Substitutions in a nanobody designed against a bacterial phosphotyrosine phosphatase domain

A phenylalanine, paired with a methionine in a surface loop, gives this site on a bacterial phosphotyrosine protein phosphatase I domain-containing protein its most distinctive feature. Around it lie helices and loops rich in glutamate and lysine. The binder is a 118-residue nanobody. All structures and binding effects described here are model predictions, and experiments might show something different.

Target sequence: MKRKFLFVCSQNKWRSPTAEQIFSERTDIDVSSAGTNNDAENPLDTEQVEWADVIVAMERQHRTKIQQRFKTAINGKKIVVLGIPDNYRFMDSDLIRLLKEKMRRHFPN

Starting nanobody: QVQLVETGGGLVQAGGSLRLSCATSGFPFSYAGFGWYRQAPGKERELVASITSDGSTNYADSVKGRFTISRDNAKNTISLEMNSLKPDDTAVYYCNIARPRGGPPENWGQGTQVTVSS

Predicted complex (target, then binder):
């Protein structure tokens, strides 16, 4: 049974989709991504929060929004904050390097 | 800088073949999936073929059996082999990095014109 990781930023346009794309290569986890804003490409909802075993927020503000909006669905789930600012486009090489560095200790293998 | 550059278009008779190429740079190619898209005059841009980072392919119904997408991880290129071309295949063809949910890519290049005459 694979651990399920949900990557979250505001718009689901650059940071969280890059994380979903690059970590989908792993065979030991399932990945998805969403955005906290109502106009995001894939807006975060209760079903996605319930699906995840680990929620990975790009910034503290995303964790705060998730905690406020989905208090019941979180049900004690781990929420990781990477501290990756909104400075990167989709598949940016520096973003990929940061994502890999900051996620290393959070993956099961 | 993420860059994708399309080449290989041209004028061809119906029933003919063309091979399009997409040169990429500015990102780690092996992590990415890609799509070939086309836009005919007066129509919206549409996905015609896609390939995942691990090589799985998908095709629009209108091109299945005629088009083949491939990738070359050593050269950081994507190709579209187009056979049995029809006038309806006339369009500007673009490649781009596929997004996880199939949403529209950003940063479109110039594309390459394919014109199929009857």
């Amino acid at each position: 049974m694979k651990r399920k990781f949900l990557f979250v930023c505001s718009q689901n346009k650059w940071r969280s989709p890059t994380a979903e794309q690059i970590f989908s290569e792993r065979t030991d986890i399932d990945v998805s991504s969403a955005g906290t804003n109502n106009d995001a490409e894939n807006p975060l909802d209760t079903e996605q929060v319930e699906w995840a075993d680990v929620i990975v927020a790009m910034e503290r503000q995303h964790r705060t929004k998730i905690q406020q909006r989905f208090k019941t669905a979180i049900n004690g789930k781990k929420i990781v904050v990477l501290g990756i600012p909104d400075n990167y486009r989709f598949m940016d090489s520096d973003l990929i390097r940061l994502l890999k560095e900051k996620m290393r200790r959070h993956f099961p293998n | 800088q993420v860059q994708l550059v399309e080449t290989g278009g041209g004028l061809v008779q119906a029933g003919g073949s063309l091979r399009l190429s997409c040169a990429t740079s500015g990102f780690p190619f092996s992590y990415a999936g890609f799509g070939w898209y086309r836009q005919a005059p007066g129509k919206e841009r549409e996905l015609v073929a896609s390939i995942t980072s691990d090589g799985s392919t998908n095709y629009a119904d209108s091109v299945k059996g005629r088009f083949t997408i491939s990738r070359d991880n050593a050269k950081n290129t994507i190709s579209l082999e187009m056979n049995s071309l029809k006038p309806d295949d006339t369009a500007v063809y673009y490649c781009n990095i596929a997004r996880p949910r199939g949403g529209p890519p950003e940063n479109w290049g110039q594309g390459t014109q394919v014109t199929v005459s009857s």

Residues are numbered sequentially along each chain, with no antibody numbering scheme. The starting design meets the target through CDR1 and CDR3. Every substitution is in the nanobody, and each mutant is made from, and compared with, the best design so far.

Mutant 1. G33->K places a long, charged side chain in CDR1, where the glycine only grazes target Q21. The mutant is less likely to bind, by the model, and has no reliable pose. Lysine may be hard to accommodate with the neighboring loops as they stand.

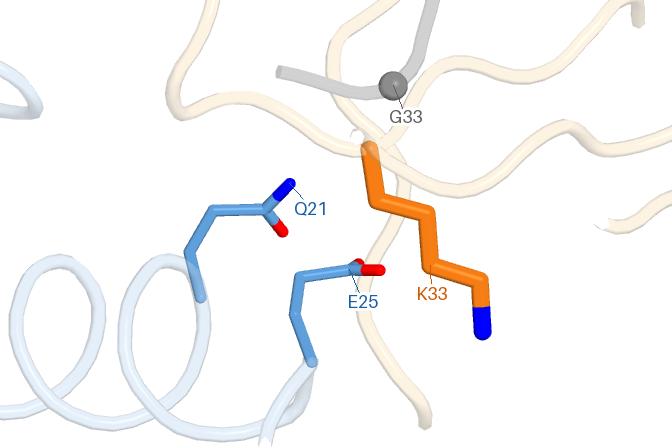
G33->K near target Q21 and E25, with the old side chain in gray, the new one in orange and target residues in blue. Dashes in these pictures mark polar contacts in a single prediction; only those that persist from model to model count as bonds in the text.

Mutant 2. P28->L, Y31->R and R99->K are made together. P28 rests on target I96, while Y31 lies against target I22, E25 and K100 and hydrogen-bonds to Q21 and K100. In CDR3, R99 contacts target K13 and forms a salt bridge with E41. Predicted binding is weaker, and the pose is uncertain. Replacing an aromatic ring with a positive charge beside target K100 could be costly, but the three effects cannot be separated.

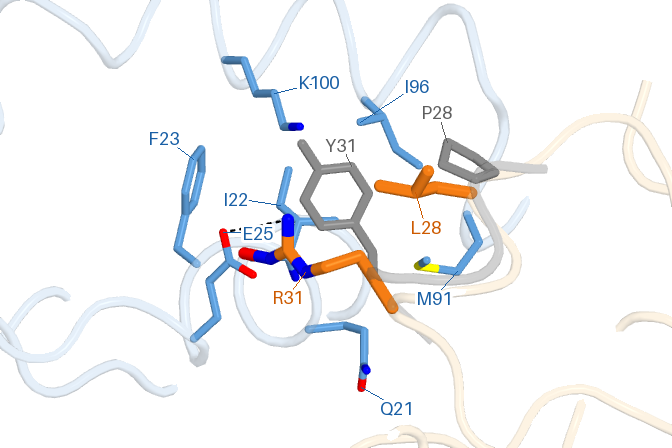
Y31->R and P28->L with target Q21, I22, E25, I96 and K100 among the residues drawn.

Mutant 3. G33->F, F34->M and A98->I alter residues with little direct contact. G33 brushes target Q21, A98 brushes Q21 and F90, and F34 has no lasting partner. The calculation disfavors the combination and cannot place it with confidence. Two small residues near target Q21 become bulky at once, so crowding is plausible.

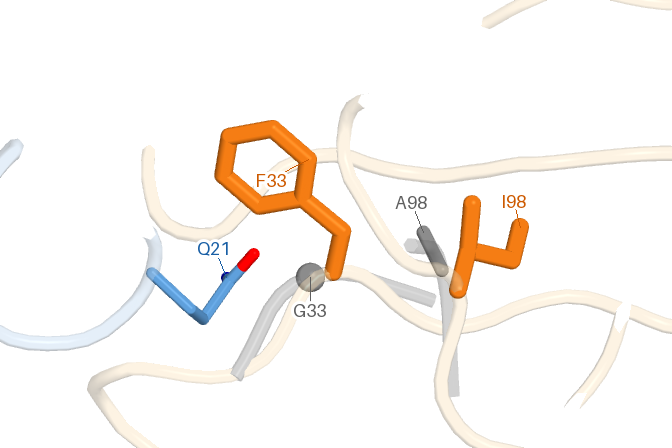
G33->F and A98->I beside target Q21.

Mutant 4. F27->K replaces a CDR1 ring that lightly touches target M91 and S93, and I97->L reshapes a CDR3 side chain packed against target F90 and M91. The pair is predicted to be deleterious, with no dependable pose. Both positions face the same hydrophobic patch, which may suit neither a charge nor a differently branched side chain.

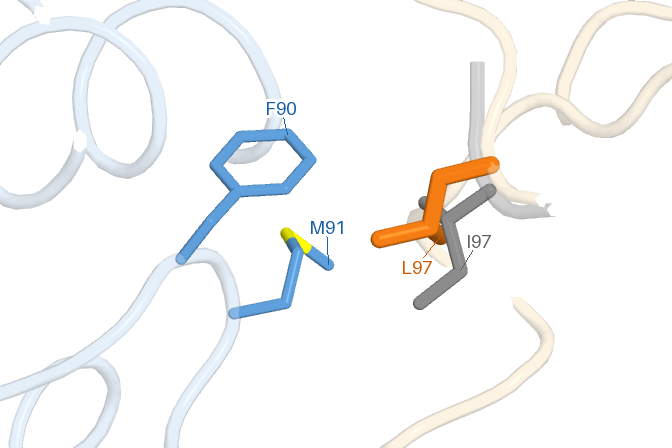
I97->L near target F90 and M91, with the mutant laid onto the earlier design's pose.

Mutant 5. D54->N removes a negative charge from CDR2, at a residue with no persistent target contact. Predicted binding is stronger. N54 has no persistent contact either, although nanobody R99 now packs against target E41. The contacts do not explain the gain, but less repulsion from the target's acidic residues is one possibility. D54->N is carried forward.

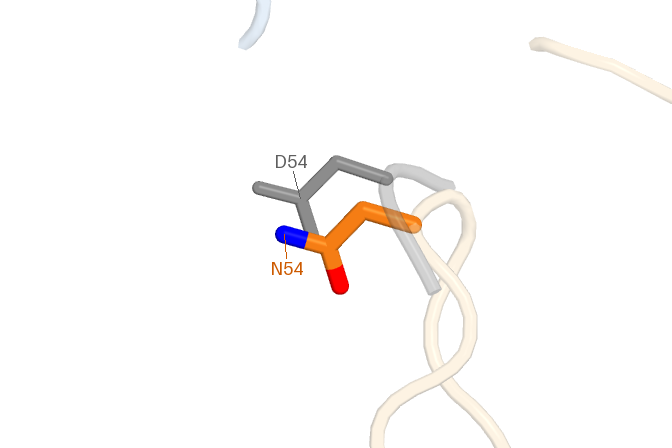
D54->N, with no target residue close enough to be drawn.

Mutant 6. S53->P changes a CDR2 residue at the fringe of target Q21, and R99->T shortens a well-connected CDR3 side chain. R99 hydrogen-bonds to the backbone of target N12 and K13, lies against K13, P17 and E41, and pairs with the charge of E41. This mutant is much less likely to bind, by the model, and its position is unresolved. Threonine lacks the reach and charge of arginine, and proline may also distort CDR2.

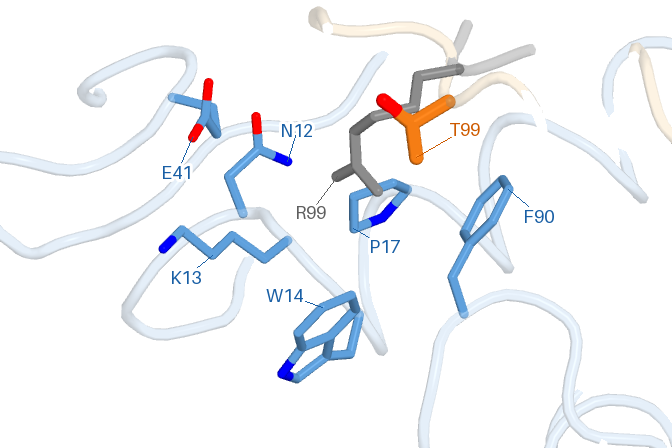
R99->T with target N12, K13, W14, P17, E41 and F90.

Mutant 7. Y31->W enlarges a ring that sits on target I22 and E25. The tyrosine also hydrogen-bonds to target K100 and, through its backbone, to Q21. The substitution is predicted to be strongly deleterious, and no clear pose emerges. Aromatic character alone is evidently not enough here: tryptophan lacks the hydroxyl and may be too broad for the space between the target's helices.

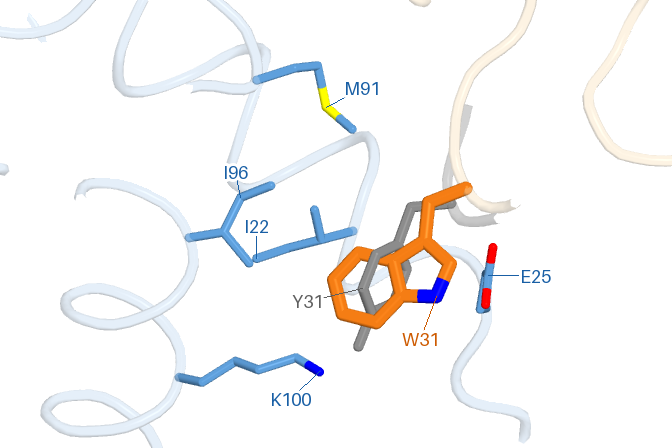
Y31->W with target I22, E25, M91, I96 and K100.

Mutant 8. S30->G and A32->L change CDR1 residues with marginal contacts, the first to target E25 and the second to Q21 and M91. They are combined with P100->I, at a CDR3 proline nestled against target P17, E20, Q21 and F90. The set is disfavored by the calculation and yields no trustworthy pose. Loss of the compact proline is a likely contributor, though the CDR1 changes could matter too.

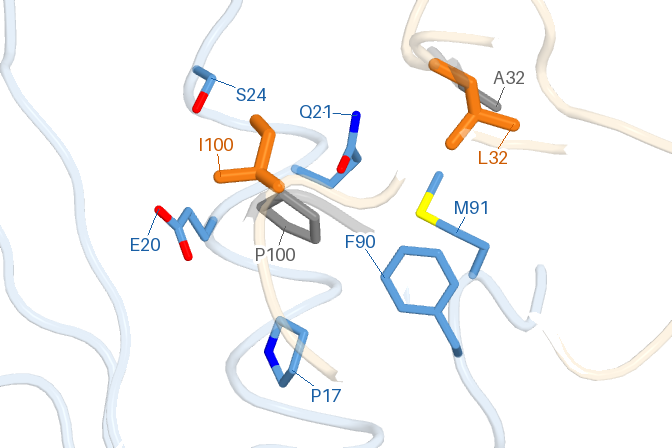
P100->I and A32->L with target P17, E20, Q21, S24, F90 and M91.

Mutant 9. P28->G removes the ring that rests on target I96, and G103->R adds a long side chain where CDR3 just reaches target E41. Predicted binding is much stronger. G28 makes a backbone-to-backbone hydrogen bond with target M91, nanobody G26 makes another with S93, and nanobody V2 settles against R89 and D92. R103 hydrogen-bonds to target N12 and forms a salt bridge with E41, packing against it as well. Nanobody R99 gives up its bonds to the N12 and K13 backbone and its packing on E41. Glycine probably lets CDR1 approach the target's main chain while arginine complements an acidic spot, but this mutant cannot divide the credit. Both substitutions are kept.

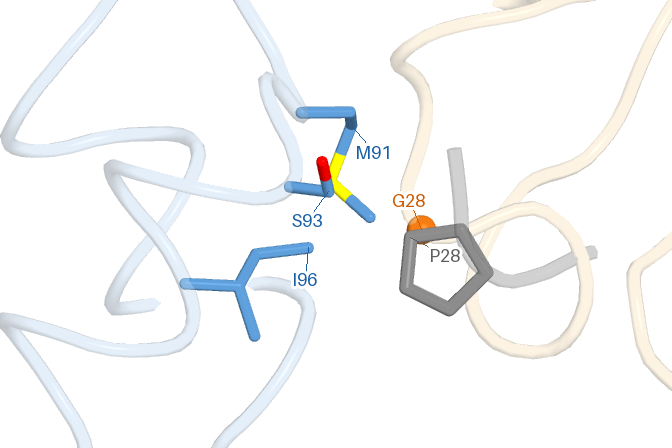
P28->G beside target M91, S93 and I96.

Mutant 10. G26->R and G28->Y add side chains to the glycines that bond with the backbone of target S93 and M91, respectively. R103->K shortens the residue engaging target N12 and E41. The calculation strongly disfavors this mutant and finds no secure placement for it. Bulk may push CDR1 away from the target loop, and lysine, though still positive, offers fewer ways to hydrogen-bond than arginine.

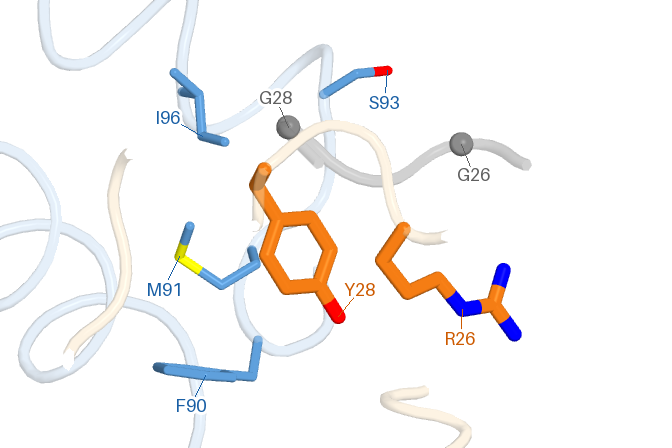
G28->Y and G26->R with target F90, M91, S93 and I96.

Mutant 11. R101->I, R103->Y and E106->G each remove a CDR3 charge. These residues form salt bridges with target E20, E41 and K13, respectively, and R101 and R103 also hydrogen-bond to target S32 and N12. Binding is predicted to be much weaker, with no convincing pose. The combined loss of polar pairing probably outweighs any relief from removing nanobody E106 from near the like charge of target E41.

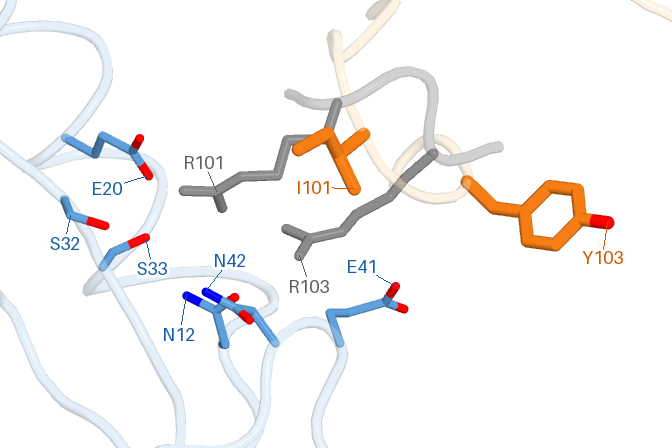
R103->Y and R101->I with target N12, E20, S32, S33, E41 and N42.

Mutant 12. G28->V alone puts a branched side chain on the residue bonded to the backbone of target M91. The change is predicted to be highly deleterious. V28 packs against target S93 and I96, but the M91 bond disappears, as do the bond from nanobody G26 to S93 and the contacts of nanobody V2. New CDR3 contacts with target K13 and P17 do not compensate. Close backbone approach appears to be worth more here than added hydrophobic packing.

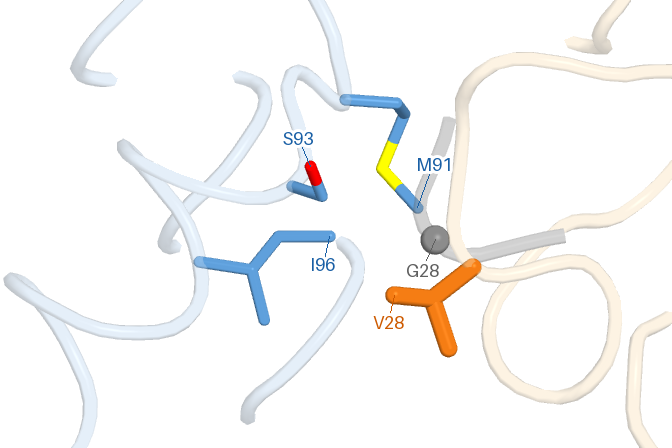
G28->V beside target M91, S93 and I96.

Mutant 13. G33->K and F34->M change CDR1 residues that currently have no stable target contact. R101->H replaces the arginine that forms a salt bridge with target E20 and a hydrogen bond with target S32. The mutant is more likely to bind, by the model. H101 lies against E20 and hydrogen-bonds to it, while M34 stays out of contact. The backbones of nanobody K33 and A98 bond to target Q21, that of G28 bonds to S93, and R99 regains the K13 backbone. The V2 contacts and the G26 backbone pairing are lost. Because G33->K alone is disfavored in mutant 1, its effect seems to depend on context, and the gain may reflect a joint resettling of the loops. All three substitutions are carried forward.

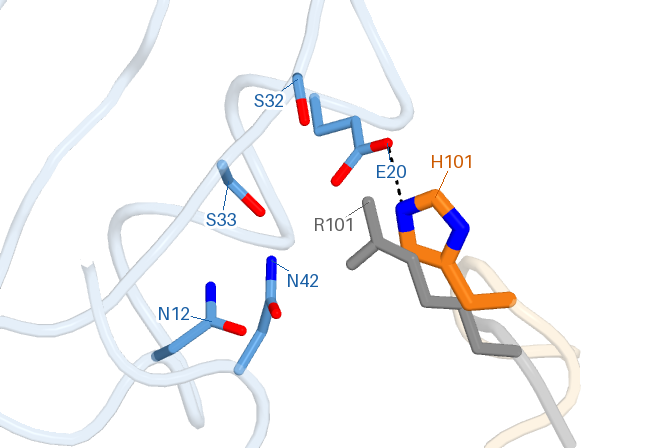
R101->H with target N12, E20, S32, S33 and N42.

Mutant 14. F27->Y adds a hydroxyl to a ring that now packs against target M91. Predicted binding is far weaker. Y27 lies against target D92 instead, nanobody I97 loses M91, and R99 loses its bond to the K13 backbone. The backbone of nanobody K33 switches from target Q21 to E25, which nanobody S53 also reaches. A polar tip seems to suit the methionine patch poorly, shifting the wider interface.

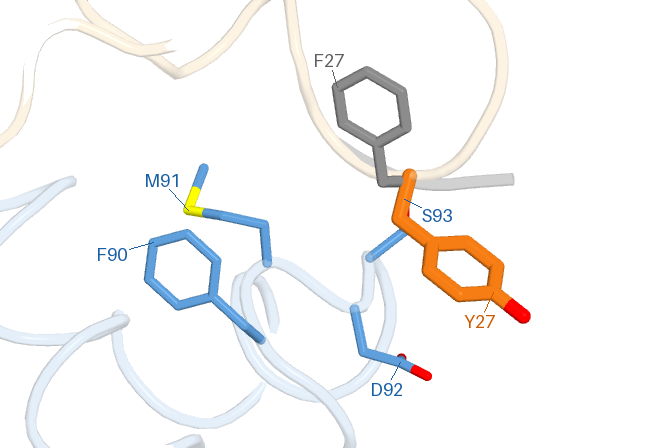
F27->Y with target F90, M91, D92 and S93.

Mutant 15. G28->R replaces the glycine bonded to target M91 and S93, and R103->Y replaces the arginine paired with target N12 and E41. Together they are strongly disfavored by the calculation, and the pose is indeterminate. A side chain at position 28 probably obstructs the backbone approach, as valine appears to, and tyrosine cannot supply a salt bridge.

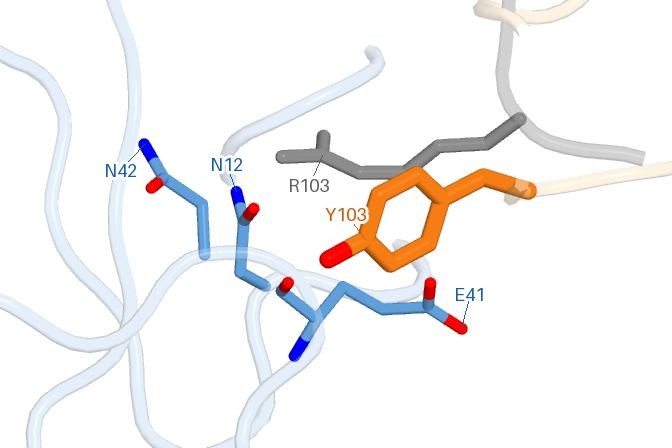
R103->Y near target N12, E41 and N42, with the mutant laid onto the earlier design's pose.

Mutant 16. P100->Q substitutes a flexible, polar residue for the proline seated against target P17, E20 and F90. By the model, the mutant is far less likely to bind, and it has no well-defined pose. Taken with the isoleucine in mutant 8, this suggests that proline contributes both a snug nonpolar fit and a constraint on the shape of CDR3.

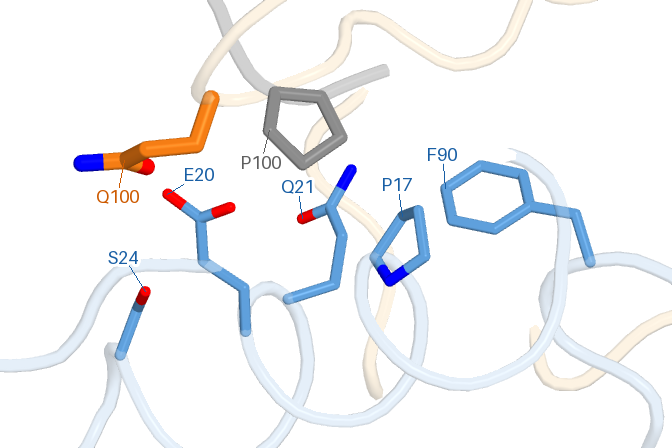
P100->Q with target P17, E20, Q21, S24 and F90.

Mutant 17. G28->P restores the starting residue at a position whose backbone now bonds to target M91 and S93. The reversion is predicted to be strongly deleterious and leaves the pose in doubt. Proline has no amide hydrogen to donate and restricts the main chain, either of which could prevent that pairing. This single change supports a contribution from glycine to the gain in mutant 9.

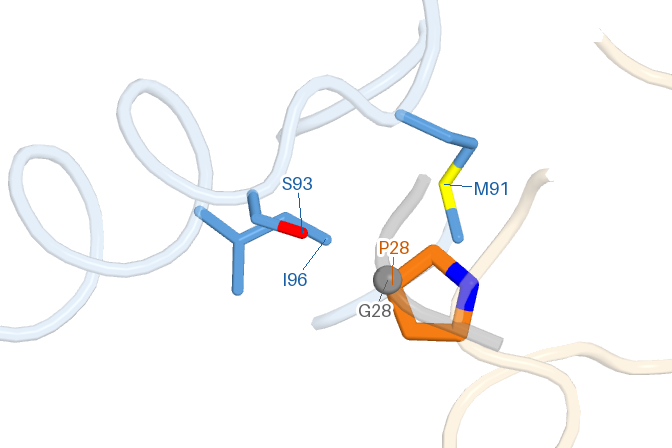
G28->P beside target M91, S93 and I96.

Mutant 18. N54->S, I97->A and H101->F alter separate contacts. N54 by now hydrogen-bonds to target E25, I97 covers target F90 and M91, and H101 packs and hydrogen-bonds with target E20. Predicted binding falls sharply, and the model settles on no pose. Alanine would leave the hydrophobic patch less covered, phenylalanine cannot hydrogen-bond to glutamate, and serine may fall short of E25. Their individual costs are unknown.

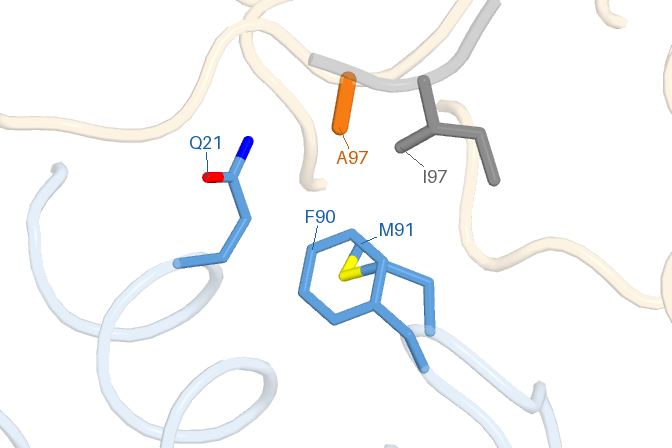
I97->A with target Q21, F90 and M91.

The best design overall is mutant 13, which carries P28->G, G33->K, F34->M, D54->N, R101->H and G103->R. Its predicted binding is much stronger than that of the starting nanobody, and its interface is modeled with confidence.

Final nanobody: QVQLVETGGGLVQAGGSLRLSCATSGFGFSYAKMGWYRQAPGKERELVASITSNGSTNYADSVKGRFTISRDNAKNTISLEMNSLKPDDTAVYYCNIARPHGRPPENWGQGTQVTVSS

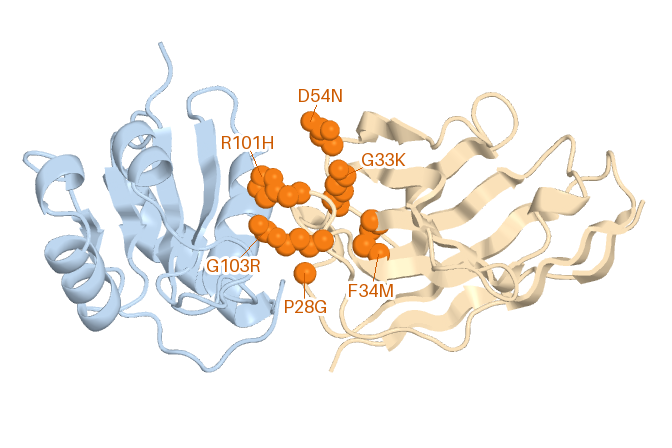
The final complex, with the target in pale blue, the nanobody in pale orange and side chains that differ from the start as orange spheres.

Against this target, the predictions favor a close nonpolar fit around F90 and M91, supplied by nanobody F27, I97 and P100. They favor glycine at nanobody position 28, where the backbone can pair with target M91 and S93, and tyrosine at 31, which in the final design rests on target I96 and K100. Single substitutions support the choices at 27, 28, 31 and 100, as well as neutral asparagine over aspartate at 54, which ends up bonded to target E25.

The favored polar contacts rest on combined substitutions and are less certain individually. Nanobody R103 meets target N12 and E41, H101 hydrogen-bonds to E20, R99 reaches the K13 backbone and F90, and E106 pairs with K13 and W14. The backbones of nanobody K33 and A98 hold target Q21. The calculations argue against a side chain at nanobody position 28, a polar tip at 27, a larger ring at 31, replacing the proline at 100, and removing the CDR3 charge pairs together.